# Varying a minibinder against the Deinococcus manganese transport regulator

Target, the manganese transport regulator from Deinococcus: MRHQDLTPSTQDYLKHLLDLGEQVTPGRLAQHLQVKPPSVTGKLRHLQQQGLIQHTPYHTITLTETGRTLAQNIQRHHQLLTLYLHQVLGYSIEDAKREAETLEHHISEKLEDRLYALLGQPTEDLTGHPIQQRSSTP

Starting minibinder, 64 residues: MFSLSERERERERQLRRLERVKERLKRIAAEAGLSPSDRKVFRKLIRMAEEAEEKNKKKLEESS

Structure prediction before any mutation:
């Protein structure tokens, strides 16, 4: 399963679950995403049916191995697009993040490889964090 | 200190850099093996570079 096979909304949920880490409740997720709790509940059921999370009512949410792999790939796309927009095109950091969020859901590994090479094979994002490793084999 | 000519030189360097990046993106977008979806994303990246070019050109015109 590739992240492009998922809706942009589903991809956003996975990325934010990865970012929040552990101790993620539906309420915390709803606050982080700035959405209504019923929207989160329905999405979590869908994500679990797809094998991307594990969650029971009144418990924390965890990413499955598949869900984590997809979330990591999406995060890598976001990091590389943000670098391009800020460092090459001169966008502000905030504008670069906003634009990257609209593009990251639609790029493939092939496109990412070309962008990675164009940027000179960066090791860190704009905040000094390591560029997320891609989980697929060469 | 007045560095208008220095600022103008910096914008000219940025415009040259943007032109080179734009040409690289166009070559990548034309490569075989990219899906139509990938090409759409690359065309969007090229448009964003063109917009950055236009912004810098207008700032040069305003300072002349």
């Amino acid at each position: 399963m590739r992240h492009q096979d998922l809706t942009p909304s589903t991809q956003d949920y996975l990325k934010h679950l990865l970012d929040l880490g552990e101790q993620v409740t539906p309420g915390r997720l709803a606050q982080h995403l700035q959405v209504k709790p019923p929207s989160v509940t329905g999405k979590l059921r869908h994500l679990q049916q797809q094998g991307l999370i594990q969650h029971t009512p009144y418990h924390t949410i965890t990413l499955t191995e598949t869900g984590r792999t997809l979330a990591q790939n999406i995060q890598r796309h976001h990091q590389l697009l943000t670098l391009y927009l800020h460092q090459v095109l001169g966008y502000s950091i905030e504008d670069a993040k906003r634009e990257a969020e609209t593009l990251e859901h639609h790029i493939s590994e092939k496109l990412e490889d070309r962008l990675y090479a164009l940027l000179g094979q960066p090791t860190e994002d704009l905040t000094g964090h390591p560029i997320q490793q891609r989980s697929s084999t060469p | 200190m007045f560095s208008l000519s220095e600022r103008e030189r910096e914008r000219e360097r940025q415009l040259r850099r943007l032109e080179r990046v734009k040409e690289r993106l166009k070559r990548i977008a034309a490569e075989a093996g990219l899906s139509p979806s990938d090409r759409k994303v690359f065309r969007k990246l090229i448009r964003m570079a063109e917009e950055a070019e236009e912004k810098n050109k207008k700032k040069l015109e305003e300072s002349s």

All structures and all changes in binding described here were computed predictions, and none was checked by experiment.

## The two helices and their approach to target Y91, L111 and L118

The first variant carried E12R, a charge reversal on the binder's first helix, where E12 had no steady contact with the target. It scored about level with the starting design. The arginine found no steady partner either, which probably explains why the charge mattered so little.

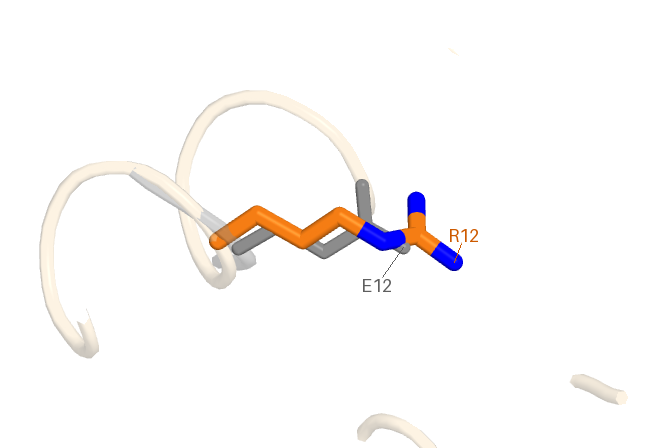
Binder substitution E12R, with the old side chain gray and the new one orange; target residues, blue in close-ups, are too distant to appear. Only one of the repeated predictions is pictured each time, with dashes for its possible hydrogen bonds; the description keeps to bonds found in a majority of the models.

On the second helix, E51D shortened an acidic side chain that only grazed target Y91. Predicted binding was essentially unchanged, and the starting design remained the current lead. D51 made no lasting contact, suggesting that the brush with Y91 was worth little.

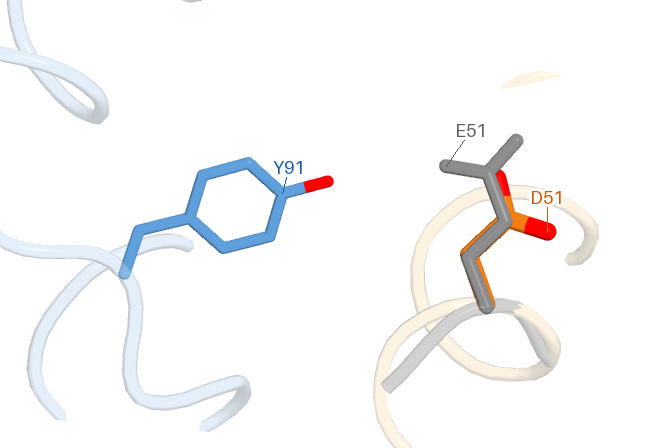
Binder substitution E51D beside target Y91.

F42L replaced a second-helix phenylalanine that rested against target L111. This variant was predicted to bind far more tightly and became the current lead. L42 still lay against L111, while three contacts appeared elsewhere: binder E31 packed against target R114, binder L34 against L111, and binder D38 against target S108. Trading a bulky ring for a smaller hydrophobic group may have let the neighboring residues settle closer to the target.

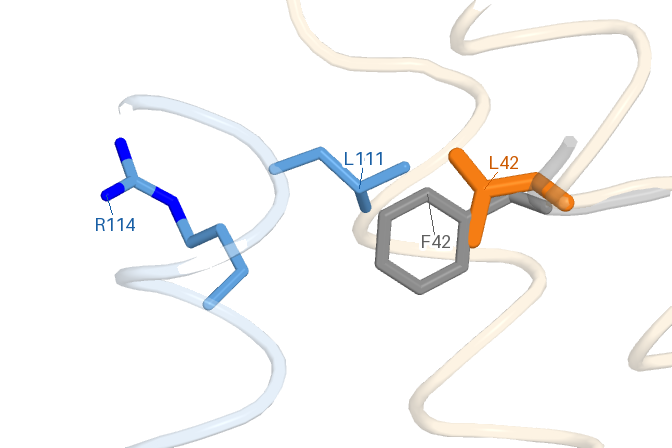
Binder substitution F42L with target L111 and R114.

With L42 retained, L25G removed a first-helix side chain that touched target Y84 and L118. The result was superior by the score, so the current lead now held both F42L and L25G. G25 had no steady contact, and packing was also lost between binder V21, E31 and L42 and target Y84, R114 and L111, respectively. However, binder M48 gained a backbone hydrogen bond to target Y91, and binder A49 met target L89. Removing bulk possibly allowed the helices to seat differently, although the contacts alone do not show why that trade was favorable.

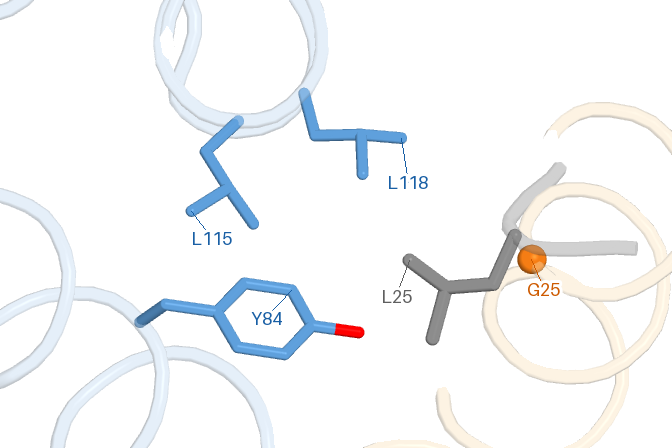
Binder substitution L25G with target Y84, L115 and L118.

## The later turns of the second helix

K44R exchanged one positive residue for another where the lysine formed a salt bridge with target E99. The score hardly moved from that of the current lead. Arginine preserved the bridge and added packing against target L103, so either cation appeared able to serve.

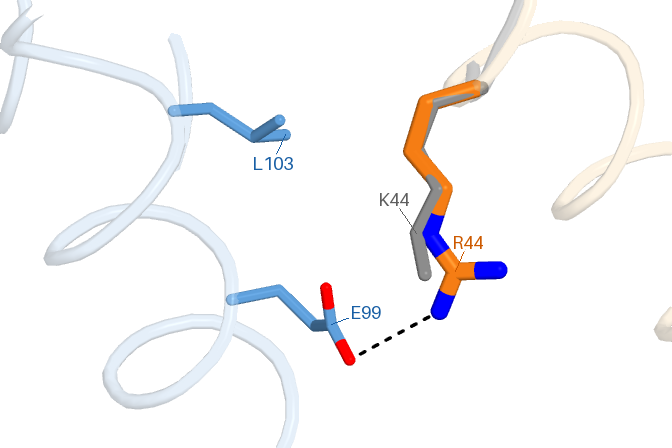
Binder substitution K44R with target E99 and L103.

A52Q put a longer, polar side chain in place of an alanine that lightly touched target L89 and Y91. It was neither superior nor inferior by the score. Q52 hydrogen-bonded to the backbone of target L89 and G90 and leaned on Y91. Binder R17, G33 and E51 also gained hydrogen bonds, while binder Q14 lost its bond to the backbone of target V88. Polar groups must give up water to pair with each other, which may be why these additions brought no net benefit.

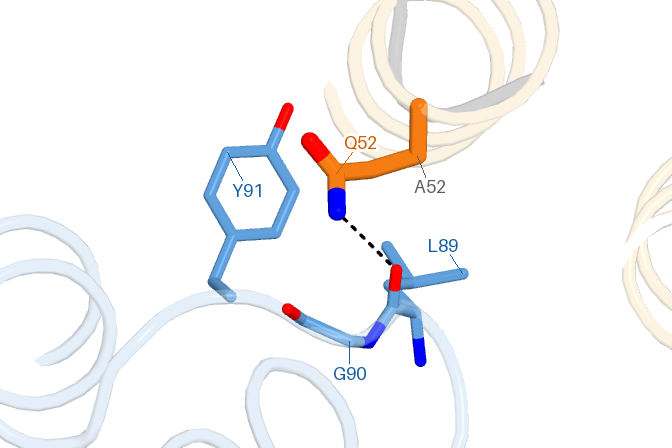
Binder substitution A52Q with target L89, G90 and Y91.

Farther along, K57R altered a lysine with no stable target contact. Predicted binding stayed about the same. R57 likewise did not engage the target, and a new hydrogen bond between binder E51 and target Y91 made no evident difference.

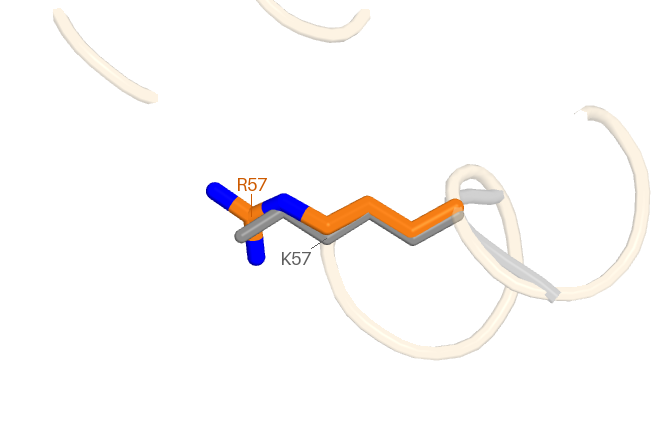
Binder substitution K57R, with no target residue near enough to draw.

## The first helix opposite target R114

Binder I28 packed against target R114, and I28V trimmed it by one carbon. The variant tied roughly with the current lead. Valine maintained the packing, so the extra carbon seemed dispensable.

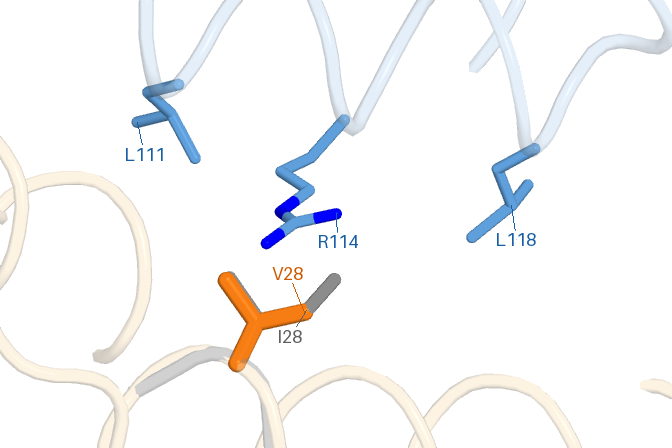
Binder substitution I28V with target L111, R114 and L118.

I28R instead placed a positive charge where the isoleucine had met R114. This substitution was predicted to diminish binding greatly. R28 still packed against the target arginine, but it brought like charges together, making repulsion the likely cause.

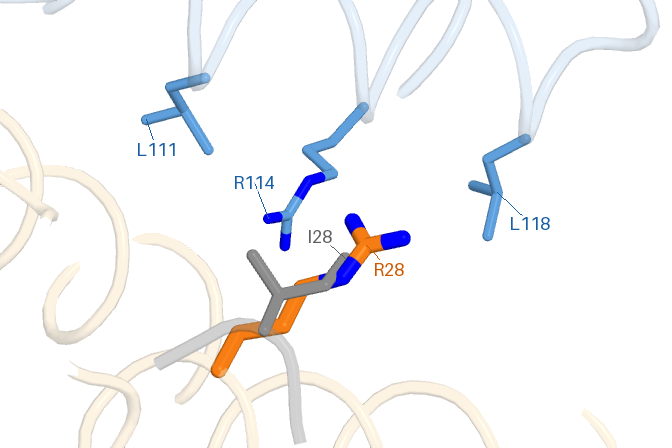
Binder substitution I28R with target L111, R114 and L118.

I28G removed the side chain that lay against R114 altogether. The variant was predicted to bind more weakly than the current lead. G28 formed a backbone hydrogen bond to R114 and binder L34 packed against that arginine, but binder V21 lost touch with target V88. The new contacts apparently could not replace side-chain packing at position 28, and a second glycine near G25 may also have loosened the helix.

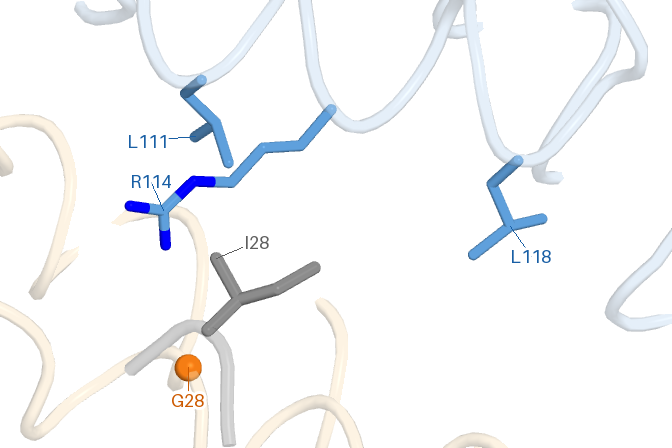
Binder substitution I28G with target L111, R114 and L118.

With I28E, a negative residue took the isoleucine's place against R114. Binding was predicted to be much the same, and the current lead kept I28. Glutamate both packed against R114 and formed a salt bridge with it, an attraction perhaps offset by the cost of partly burying the charges. Together, these variants suggested that position 28 needed a side chain that could lie against R114 without repelling it.

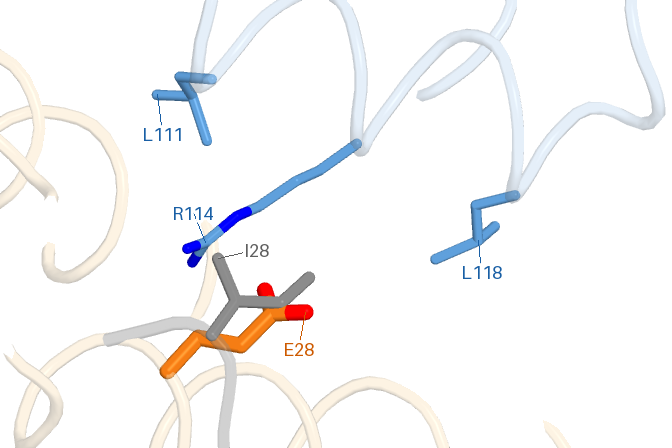
Binder substitution I28E with target L111, R114 and L118.

## The second helix between target Y91 and S108

Binder M48 nestled against target L85, Y91 and E99, and its backbone hydrogen-bonded to Y91. M48G deleted that side chain, and the score came out about even with the current lead. G48 merely brushed target L89, and binder L18 and A49 lost their packing there, as binder V41 did on target H106. Meanwhile, L18 reached target V88, and binder V21 reached target Y84 and L118. These first-helix contacts may have compensated for the missing methionine.

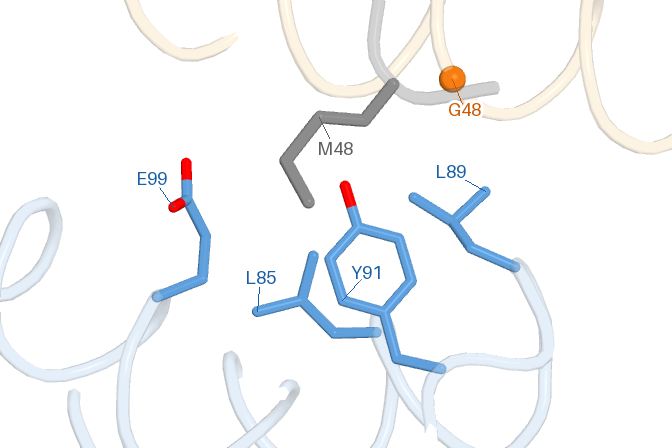
Binder substitution M48G with target L85, L89, Y91 and E99.

E51A removed the charge from the glutamate that skimmed target Y91. No appreciable change in binding was predicted. Alanine touched Y91 just as faintly, which, together with E51D, suggested a peripheral position.

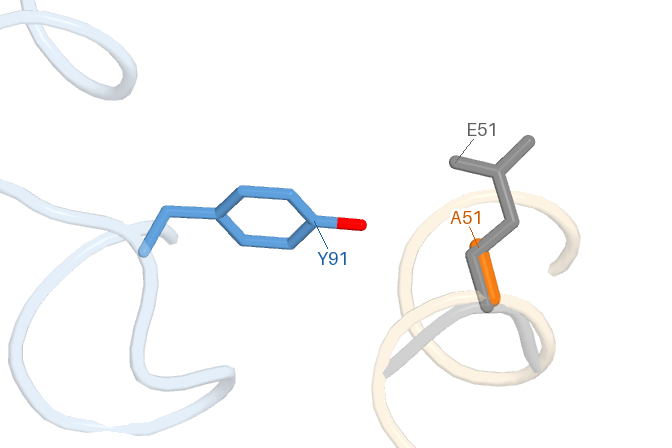
Binder substitution E51A beside target Y91.

D38Q lengthened and neutralized an aspartate that hydrogen-bonded to both the backbone and side chain of target S108 and packed against S108 and L111. By the score, it was far inferior to the current lead. The variant could not be placed reliably on the target, so its contacts were unknown. A short carboxylate can accept hydrogen bonds from a backbone amide and a nearby hydroxyl at once, and glutamine plausibly could not reproduce that anchor.

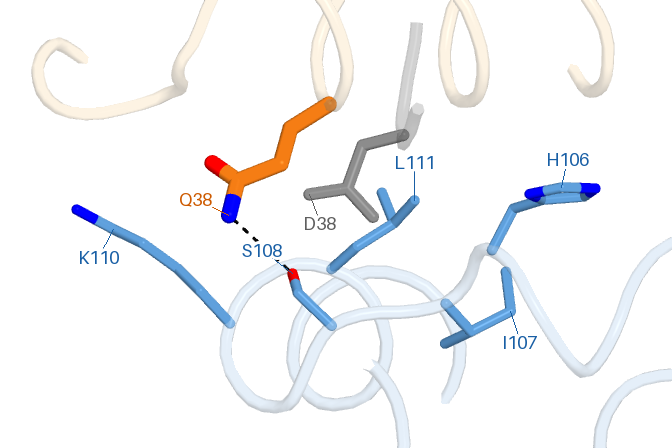
Binder substitution D38Q with target H106, I107, S108, K110 and L111.

M48N put a short, polar amide where methionine had lain among target L85, Y91 and E99. Much weaker binding was predicted. N48 still packed against L85 and Y91 and hydrogen-bonded to Y91 and E99, while binder V21 and E31 regained packing on target Y84 and R114. Since glycine had been tolerated, losing methionine was unlikely to be the whole explanation. More probably, burying an amide in this largely hydrophobic site cost more than its hydrogen bonds repaid.

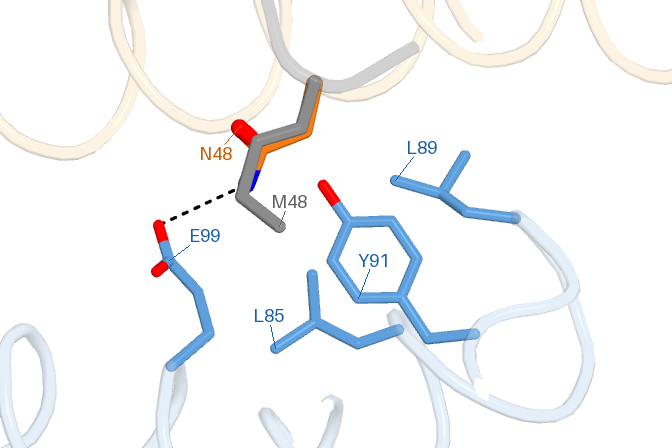
Binder substitution M48N with target L85, L89, Y91 and E99.

S37D introduced a negative charge at a serine that hydrogen-bonded to the backbone of target H106. The variant scored on a par with the current lead. D37 packed against H106 without that bond, while binder L42 regained target L111 and binder E51 bonded to target Y91. The serine's hydrogen bond thus appeared replaceable.

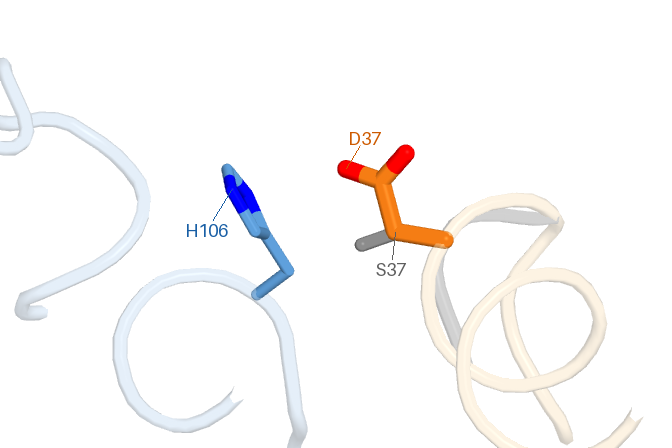
Binder substitution S37D beside target H106.

A49L enlarged an alanine that sat against target L89. This was predicted to diminish binding. L49 still contacted L89, but binder L18 shifted from L89 to target V88, and binder M48 lost its backbone hydrogen bond to target Y91. The leucine may have acted as a wedge in a space that suited a methyl group.

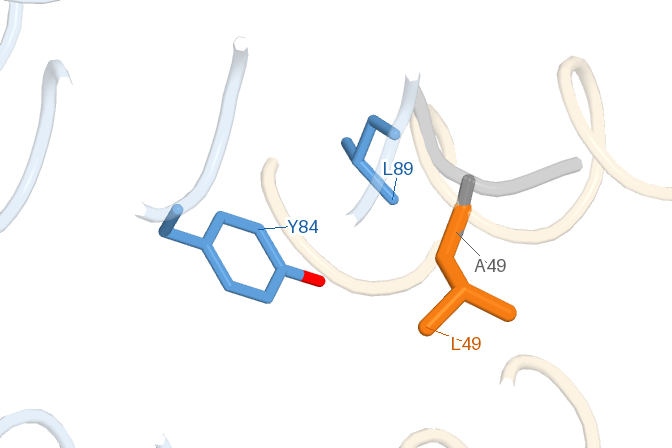
Binder substitution A49L with target Y84 and L89.

S37Y placed a large aromatic ring where the serine had bonded to the backbone of target H106. The variant proved greatly inferior by the score. Y37 packed against H106, but binder V41 lost its own contact with that histidine, binder L18 left target L89, and the backbone bond from binder M48 to target Y91 disappeared. New first-helix contacts with target Y84, Q87 and V88 evidently did not compensate. Because S37D had given up the same serine bond without penalty, the ring's bulk was the likelier problem.

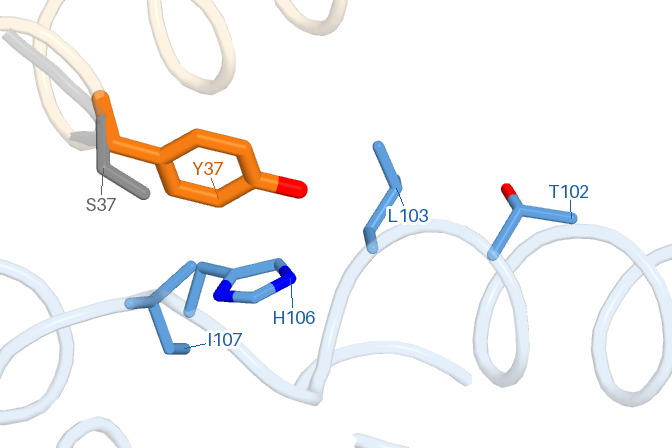
Binder substitution S37Y with target T102, L103, H106 and I107.

## The first helix opposite target V88

V21A shrank a valine that rested on target V88. Predicted binding remained close to that of the current lead. A21 made only glancing contact with target Y84, V88 and L89, while binder I28 gained packing against target L118, which may have balanced the loss.

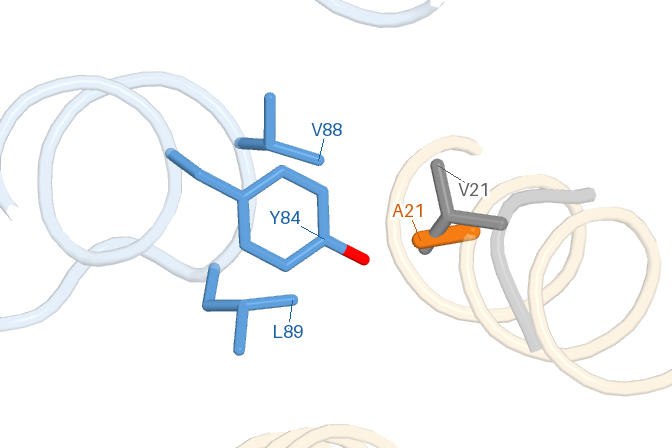
Binder substitution V21A with target Y84, V88 and L89.

## The interface as a whole

The best design carried F42L and L25G. It had a confidently modelled interface and was predicted to bind far more tightly than the starting minibinder.

Final sequence: MFSLSERERERERQLRRLERVKERGKRIAAEAGLSPSDRKVLRKLIRMAEEAEEKNKKKLEESS

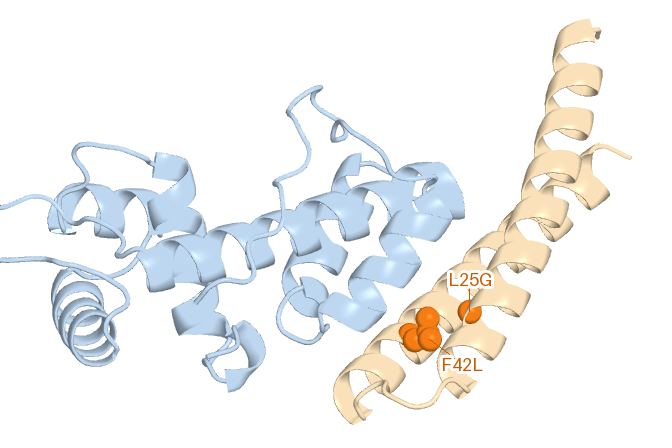
The final complex, with the target pale blue, the binder pale orange and the substituted residues at positions 25 and 42 as orange spheres.

The predictions favored a binder that laid hydrophobic side chains along the target's nonpolar surface: L18, V21, L45 and A49 against target Y84, V88 and L89, L34 against target L111, and V41 among target L103, H106, I107 and L111. Polar contacts bordered this surface. Aspartate at binder position 38 appeared to be an anchor on target S108, Q14 and S37 bonded to the target backbone, and E31 and K44 paired with target R114 and E99, with arginine serving equally at 44.

Modest size was often preferred, with leucine favored over phenylalanine at binder position 42, glycine over leucine at 25, and alanine over leucine at 49. Position 28 did best with a side chain to pack on target R114, whether isoleucine, valine or glutamate. The predictions argued against arginine or glycine at 28, tyrosine at 37, glutamine at 38 and asparagine at 48. Extra hydrogen bonds or salt bridges did not by themselves boost predicted binding; the gains came from reducing bulk at positions 42 and 25.